The target is Imm1, an immunity protein from Burkholderiaceae, or possibly one domain of it. Its binding site combines an aromatic patch on its strands with neighbouring loops, a short helix and the C-terminus. The binder is a nanobody, numbered sequentially rather than by an antibody scheme. All structures and changes in binding described here are computed, not observed in experiment.

Target sequence: MIEALKMQYFGGACEMHARQELEAALAQWSGVANDYWLSHGNAKFPALAVMANGPLATAHYFPDARHPGFISIGNVNGLDPEGTSTFFLTDTETTDVANYRVIPIEVAWEAAREFAECSRRPNCIEWIEL

Starting nanobody: QVQLVETGGGLVQAGGSLRLSCAASGNTSHIDMMGWYRQAPGKQRELVAAITMIMFTIYADSVQGRFTISRDNAKNAVYLQMNSLTPEDTAVYFCNALRVTRGGYPGSVDYWGQGTQVTVSS

Structure prediction before any mutation:
Amino acid sequence: MIEALKMQYFGGACEMHARQELEAALAQWSGVANDYWLSHGNAKFPALAVMANGPLATAHYFPDARHPGFISIGNVNGLDPEGTSTFFLTDTETTDVANYRVIPIEVAWEAAREFAECSRRPNCIEWIEL
Amino acid sequence: QVQLVETGGGLVQAGGSLRLSCAASGNTSHIDMMGWYRQAPGKQRELVAAITMIMFTIYADSVQGRFTISRDNAKNAVYLQMNSLTPEDTAVYFCNALRVTRGGYPGSVDYWGQGTQVTVSS
């Protein structure tokens, strides 16, 4: 990581200065729904957002403040592509996300690892641009 | 299909405020982004503000700091709080909803309201 990786989530934030700190944070993932926002240094952008709920996630990438972002595309076994999955906007507010935008949480964490190394849009995810 | 109905337009003096509302009805699941565009006489329609389903917002430079967009996903509604209005803000304001089709760009679908007039007098 060239600069400190910052992560904001419901109820807190942390800074990580080395790959090992990121891996420790990811190892503590409990499955409790949250919304993780990652960026580098003091910059707000580029940003990677991971909405997480148990084994499921949906990811957004924002290259700057003027772009509405890129959204993940996925095909999770057992999910109906025409259905939805629930994610949280705050610790109490939810939103329903189309299942074809949902990815396994492990893929979202691989995207976080890529983003930590260089602020570019992660290659491990197929994206649609808004 | 999605129908958008705007309310809250009108006449206001410079320096004043208005709040626009837009309610979406019909097949409103998976609306990826909602927003406001405006068109003044003799000008092209321009983006004013947009908000995504995860509450990420973007603003035109001309309104940054004066206008605030918000969204209520449960009501399928979007709001535009317009403060410190000037005559240059006079326009028809259109609500927009964007659904990006399965498989991504290009195939996205825009829905538009009929517009609401905002007139700012000096």
């Amino acid at each position: 990581m060239i600069e400190a990786l910052k992560m904001q989530y419901f109820g807190g934030a942390c800074e990580m200065h080395a790959r090992q700190e990121l891996e420790a944070a990811l190892a503590q993932w409990s499955g409790v729904a949250n919304d993780y926002w990652l960026s580098h240094g003091n910059a707000k952008f580029p940003a990677l957002a991971v909405m997480a709920n148990g084994p499921l996630a949906t990811a957004h990438y924002f290259p700057d403040a003027r772009h509405p972002g890129f959204i993940s595309i996925g095909n999770v076994n057992g999910l109906d592509p025409e259905g939805t999955s629930t994610f949280f906007l705050t610790d109490t507010e939810t939103t329903d996300v189309a299942n074809y935008r949902v990815i396994p949480i492990e893929v979202a964490w691989e995207a976080a690892r890529e983003f930590a190394e260089c602020s570019r849009r992660p290659n491990c995810i197929e994206w649609i641009e808004l | 299909q999605v129908q958008l109905v705007e309310t809250g337009g009108g006449l206001v003096q410079a320096g004043g405020s208005l709040r626009l509302s837009c309610a979406a009805s019909g097949n409103t699941s998976h609306i990826d982004m909602m927003g406001w565009y405006r068109q003044a006489p003799g000008k092209q329609r321009e983006l004013v503000a947009a908000i995504t389903m995860i509450m990420f917002t973007i603003y035109a430079d001309s309104v940054q700091g004066r206008f605030t967009i918000s969204r209520d996903n449960a009501k399928n509604a979007v709001y535009l709080q317009m403060n410190s209005l000037t005559p240059e803000d006079t326009a028809v304001y259109f609500c927009n909803a964007l659904r990006v089709t399965r498989g991504g760009y290009p195939g996205s679908v825009d829905y538009w309201g009929q517009g609401t007039q905002v007139t700012v007098s000096s």

In the starting design, the first baseline, I54 and F56 of CDR2 cover the target's W37, F45, M51, H60 and F62. Binder D32 and D61 form salt bridges with target R101 and R66, respectively, while CDR3 lies along the target's C-terminus.

## D32V/I54V

The D32V/I54V mutant ranks far lower than the baseline. In CDR1, V32 packs against target P68 and L130 but cannot keep the salt bridge to R101. The nanobody binds in a different pose, with V54 at target L130 instead of W37, M51, H60 and F62. Either loss could be responsible.

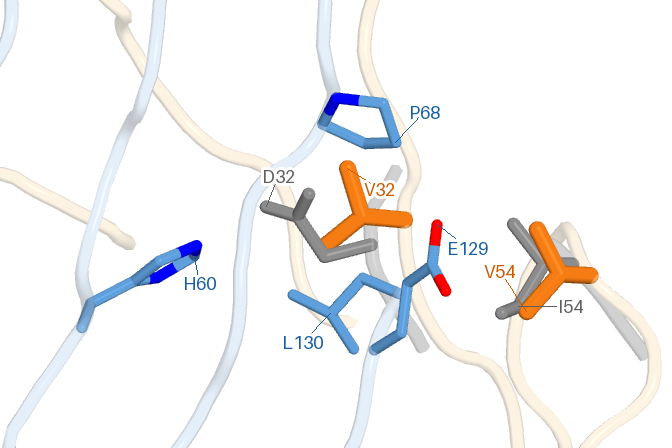
I54V and D32V near target H60, P68 and L130, with the old binder laid onto the new pose (old side chains gray, new orange, target blue). Here and below, any dashes link polar atoms that lie close in one sampled model; a bond that most other predictions lack is treated as absent in the text.

## H30R/Y105P

With H30R/Y105P, the nanobody is expected to be a much weaker binder. H30 in CDR1 rests on target A98, and Y105 in CDR3 on E129 and L130. The mutant has no reliable pose, so its contacts offer no explanation, although proline may restrict the CDR3 backbone.

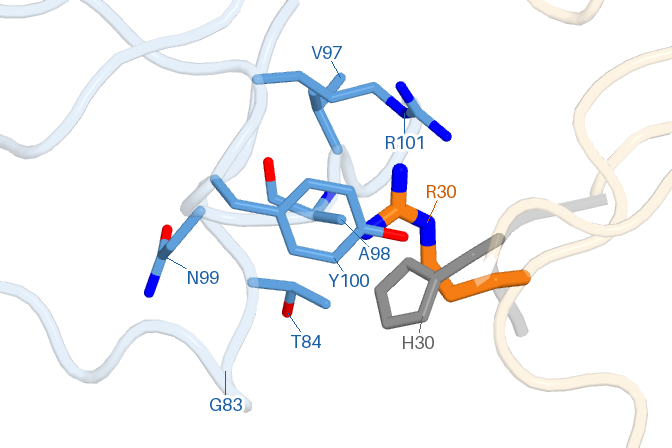
H30R laid onto the baseline pose, near target V97, A98 and R101.

## M55R/Y105R

M55R/Y105R comes out ahead in the prediction and becomes the baseline. Position 55 trades packing on target L89 for a salt bridge with E93. R105 stays against target L130 and adds a hydrogen bond to its backbone, while binder R102 moves from target Y100 to the backbone of G74. Both new arginines lie near acidic parts of the target, which plausibly suits them, but their contributions cannot be separated.

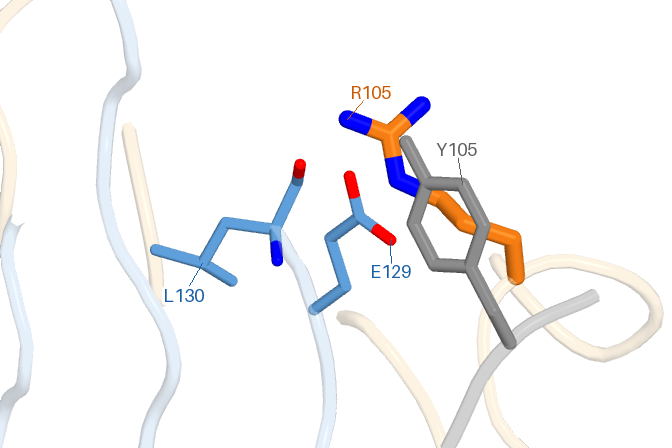
Y105R beside target E129 and L130.

## F56Y/V100T

F56Y/V100T ranks about level with the baseline, which is retained. Y56 keeps an aromatic ring against target F45, F62 and P68, loses W37 and forms a hydrogen bond to the backbone of A65. In CDR3, T100 still hydrogen-bonds to target R101 but gives up valine's packing on I128 and L130. Both changes roughly preserve shape, which may be why the pair is tolerated.

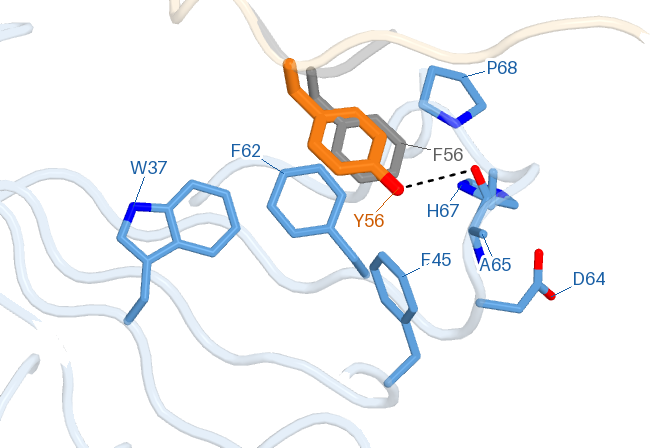
F56Y among target F45, F62, A65 and P68.

## T52W/R102S

The prediction puts T52W/R102S far behind, with no dependable pose. In the baseline, the small T52 of CDR2 sits against target P68, where tryptophan may not fit. Serine at 102 is also probably too short to reach the target's G74 backbone as arginine does.

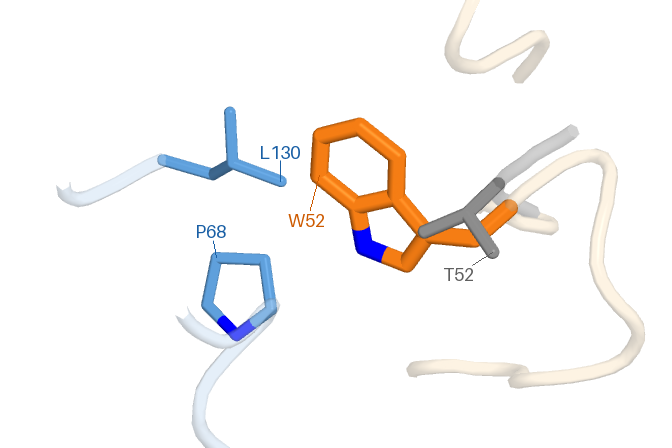
T52W near target P68 and L130.

## F56L/R102H

F56L/R102H also ranks much lower. L56 still meets target F45, F62 and P68, but no longer W37 or A65, and H102 exchanges the hydrogen bond to G74 for packing on Y100. Binder I54 loses target M51, and binder V100 and R105 stop packing on L130, suggesting a looser fit in both loops.

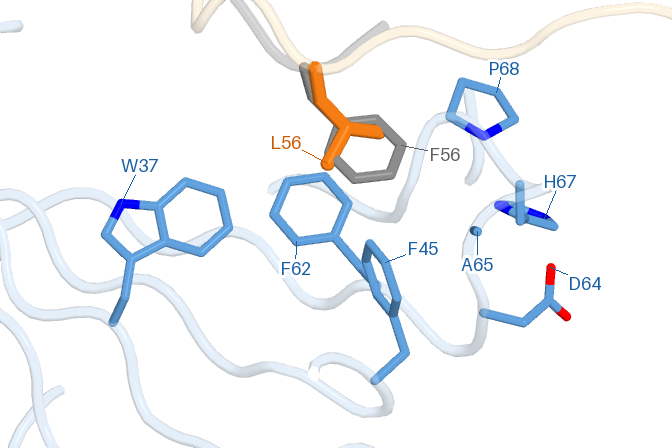
F56L among target W37, F45, F62 and P68.

## D32T/T57V

A much weaker binder is expected from D32T/T57V, for which no convincing pose emerges. T57 in CDR2 only grazes target A65, whereas D32 packs on I71 and L130 and pairs with R101. Removing that charge again is the likelier cause, though an effect of V57 on the loop remains possible.

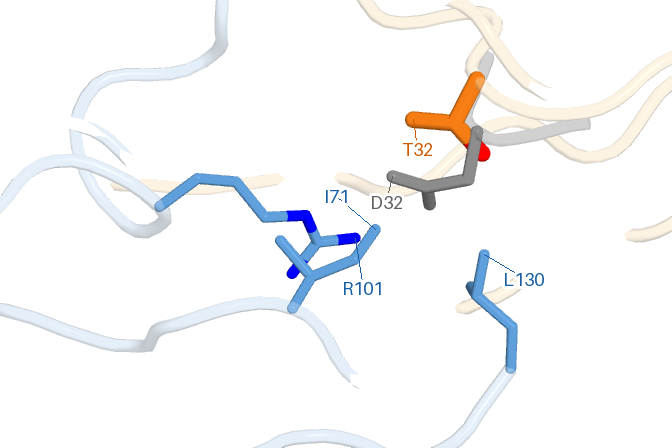
D32T laid onto the baseline pose, near target I71, R101 and L130.

## M33I/P106A

M33I/P106A ranks higher, and both mutations are carried forward. I33 in CDR1 packs on target P68 as methionine does, and neither residue at 106 in CDR3 touches the target consistently. Binder R102 regains target Y100, but packing on M51, V97 and I128 is lost. The contacts do not explain the gain, which might reflect loop conformation.

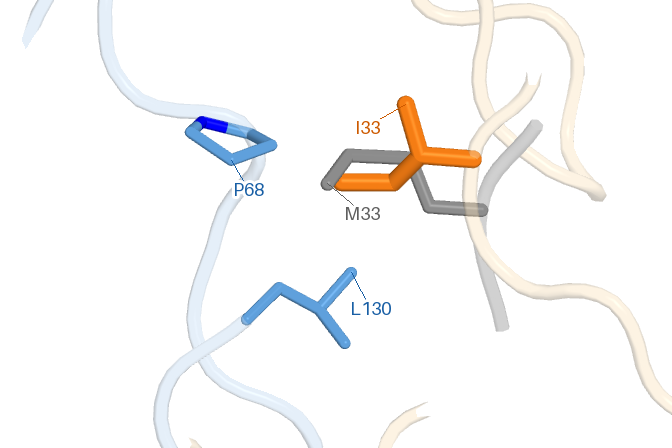
M33I beside target P68 and L130.

## I54L/F56S

I54L/F56S falls far behind in the prediction. L54 remains on target W37, H60 and F62, exchanging L89 for M51. S56, however, only brushes F62 and leaves F45, A65 and P68. The missing ring is the more plausible cause, since serine can cover little of this nonpolar surface.

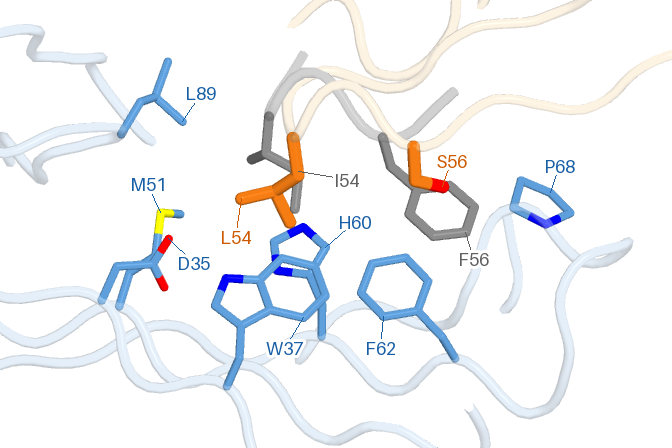
I54L and F56S near target W37, M51, H60, F62 and P68.

## R55G/T101G

The R55G/T101G mutant is expected to be a weaker binder. G55 loses the salt bridge to target E93 and has no lasting contact in its place. Position 101 in CDR3 hardly reaches target Y100 and I128 before or after. Both the lost side chain at 55 and the flexibility of glycine may contribute.

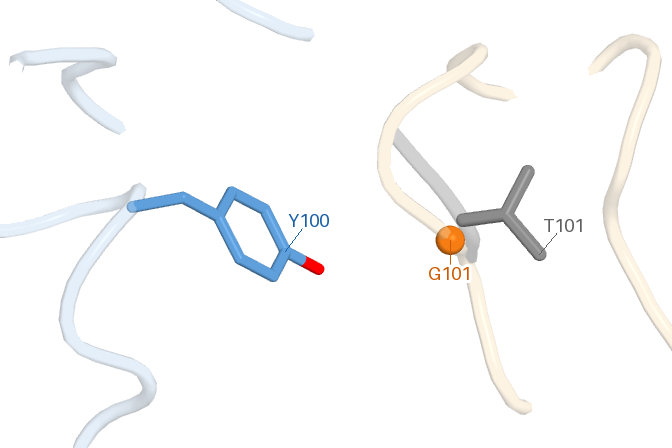
T101G near target Y100.

## F56L/I58W

F56L/I58W ranks far below the baseline. In CDR2, W58 keeps isoleucine's packing on target R66, H67 and P68 and adds hydrogen bonds to the backbone of A65 and R66. L56 retains F62 and P68 but loses F45 and A65. Both mutants containing F56L fare badly, suggesting that leucine is a poor substitute for the ring, although it is never tested alone.

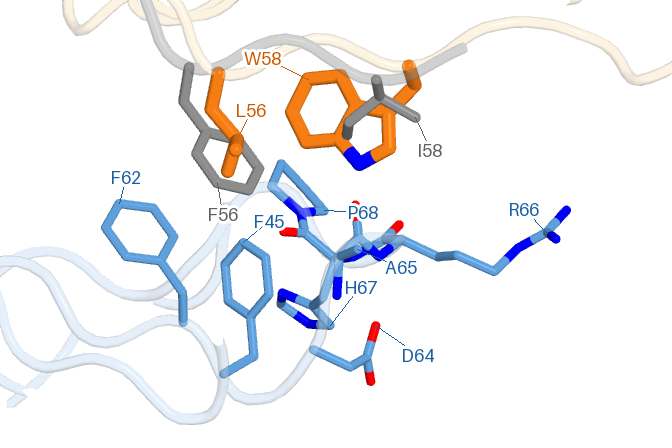
F56L and I58W along target F45, F62, A65, R66 and P68.

## I54D/V100Y

I54D/V100Y comes out far behind in the prediction and cannot be placed reliably on the target. Aspartate would bring a charge into the largely nonpolar patch of target W37, H60, F62 and L89, which is probably costly. Tyrosine may also crowd the space that binder V100 occupies beside target R101 and L130.

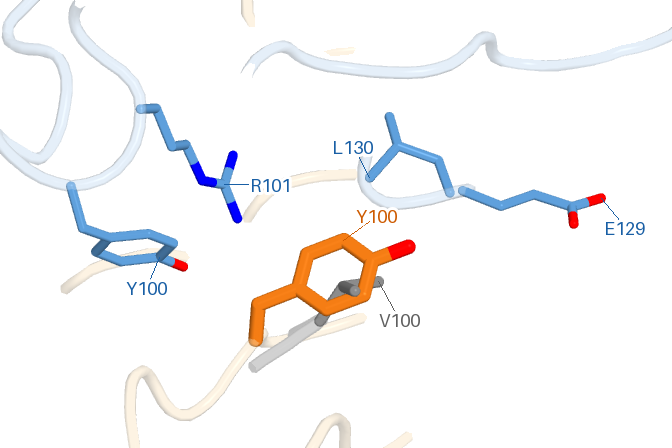
V100Y laid onto the baseline pose, near target Y100, R101 and L130.

## M53F/T57P

M53F/T57P is expected to be a stronger binder and replaces the baseline. M53 in CDR2 merely skims target L89, T95 and D96, whereas F53 packs against H60, I71 and V97, and binder I54 recovers target M51. P57, like threonine, scarcely meets target A65. The ring probably fills an underused hydrophobic surface, though proline may also help by stiffening the loop.

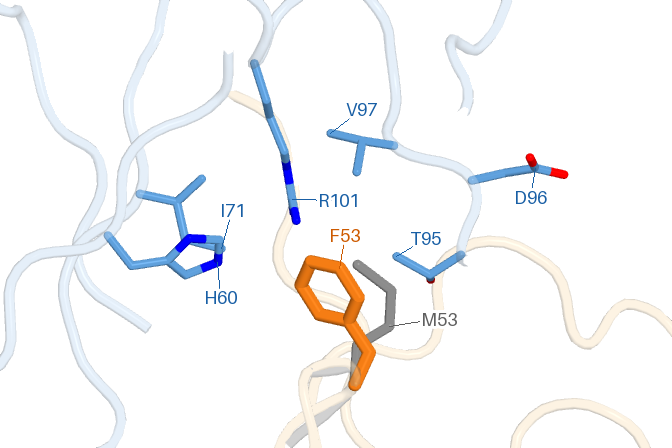
M53F among target H60, I71 and V97.

## I33V/R55M

I33V/R55M leaves the ranking essentially unchanged, so the baseline stands. V33 keeps target L130 but loses P68, and M55 returns from the E93 salt bridge to packing on L89. The salt bridge therefore seems dispensable when another long side chain provides contact.

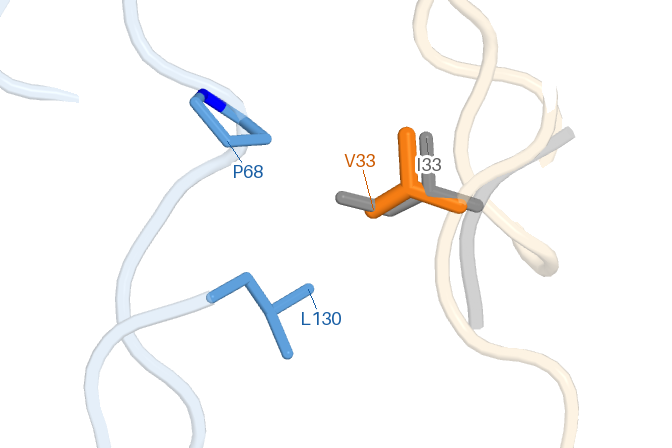
I33V beside target P68 and L130.

## T52F/V100H

T52F/V100H ranks much lower. F52 loses the contact with target P68, while H100 keeps a backbone hydrogen bond to target Y100, loses the one to R101 and packs on I128 and L130. The pose shifts, drawing binder F53 off target I71 and binder I54 off H60 and F62. Added bulk at either position may push CDR2 from its seat.

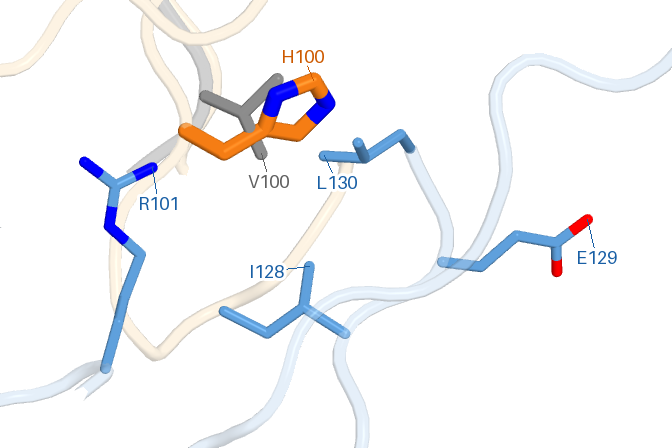
V100H near target R101, I128 and L130.

## The resulting design and what Imm1 favors

The best design is the M53F/T57P mutant, which carries M33I/M53F/M55R/T57P/Y105R/P106A relative to the start. It ranks far higher than the starting nanobody, and its interface is predicted with confidence.

Final sequence: QVQLVETGGGLVQAGGSLRLSCAASGNTSHIDIMGWYRQAPGKQRELVAAITFIRFPIYADSVQGRFTISRDNAKNAVYLQMNSLTPEDTAVYFCNALRVTRGGRAGSVDYWGQGTQVTVSS

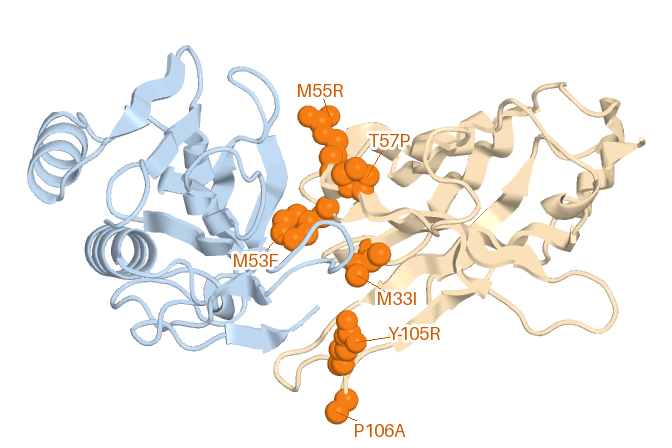
The final complex, with the target pale blue, the binder pale orange and side chains that differ from the start as orange spheres.

The predictions favor a hydrophobic CDR2 at the centre of the interface: an aromatic ring at 53 against target H60, I71 and V97, isoleucine at 54 on W37, M51, H60, F62 and L89, and another ring at 56 against F45, F62 and P68. Position 55 appears to accept either arginine, which reaches target E93, or methionine, which lies on L89.

Around this core, they favor complementary charges. Binder D32 pairs with target R101, and binder D61 with target R66. In the final model, the binder's R102 and R105 pair with target E82 and E129, respectively. Compact residues suit positions 33 and 52 near target P68, and position 100, whose backbone bonds to target Y100 and R101.

Because the mutations come in pairs, the warnings are inferences. The predictions argue against removing the charge at 32, shrinking or charging 54, losing the ring at 56, and placing bulky rings at 52 or 100.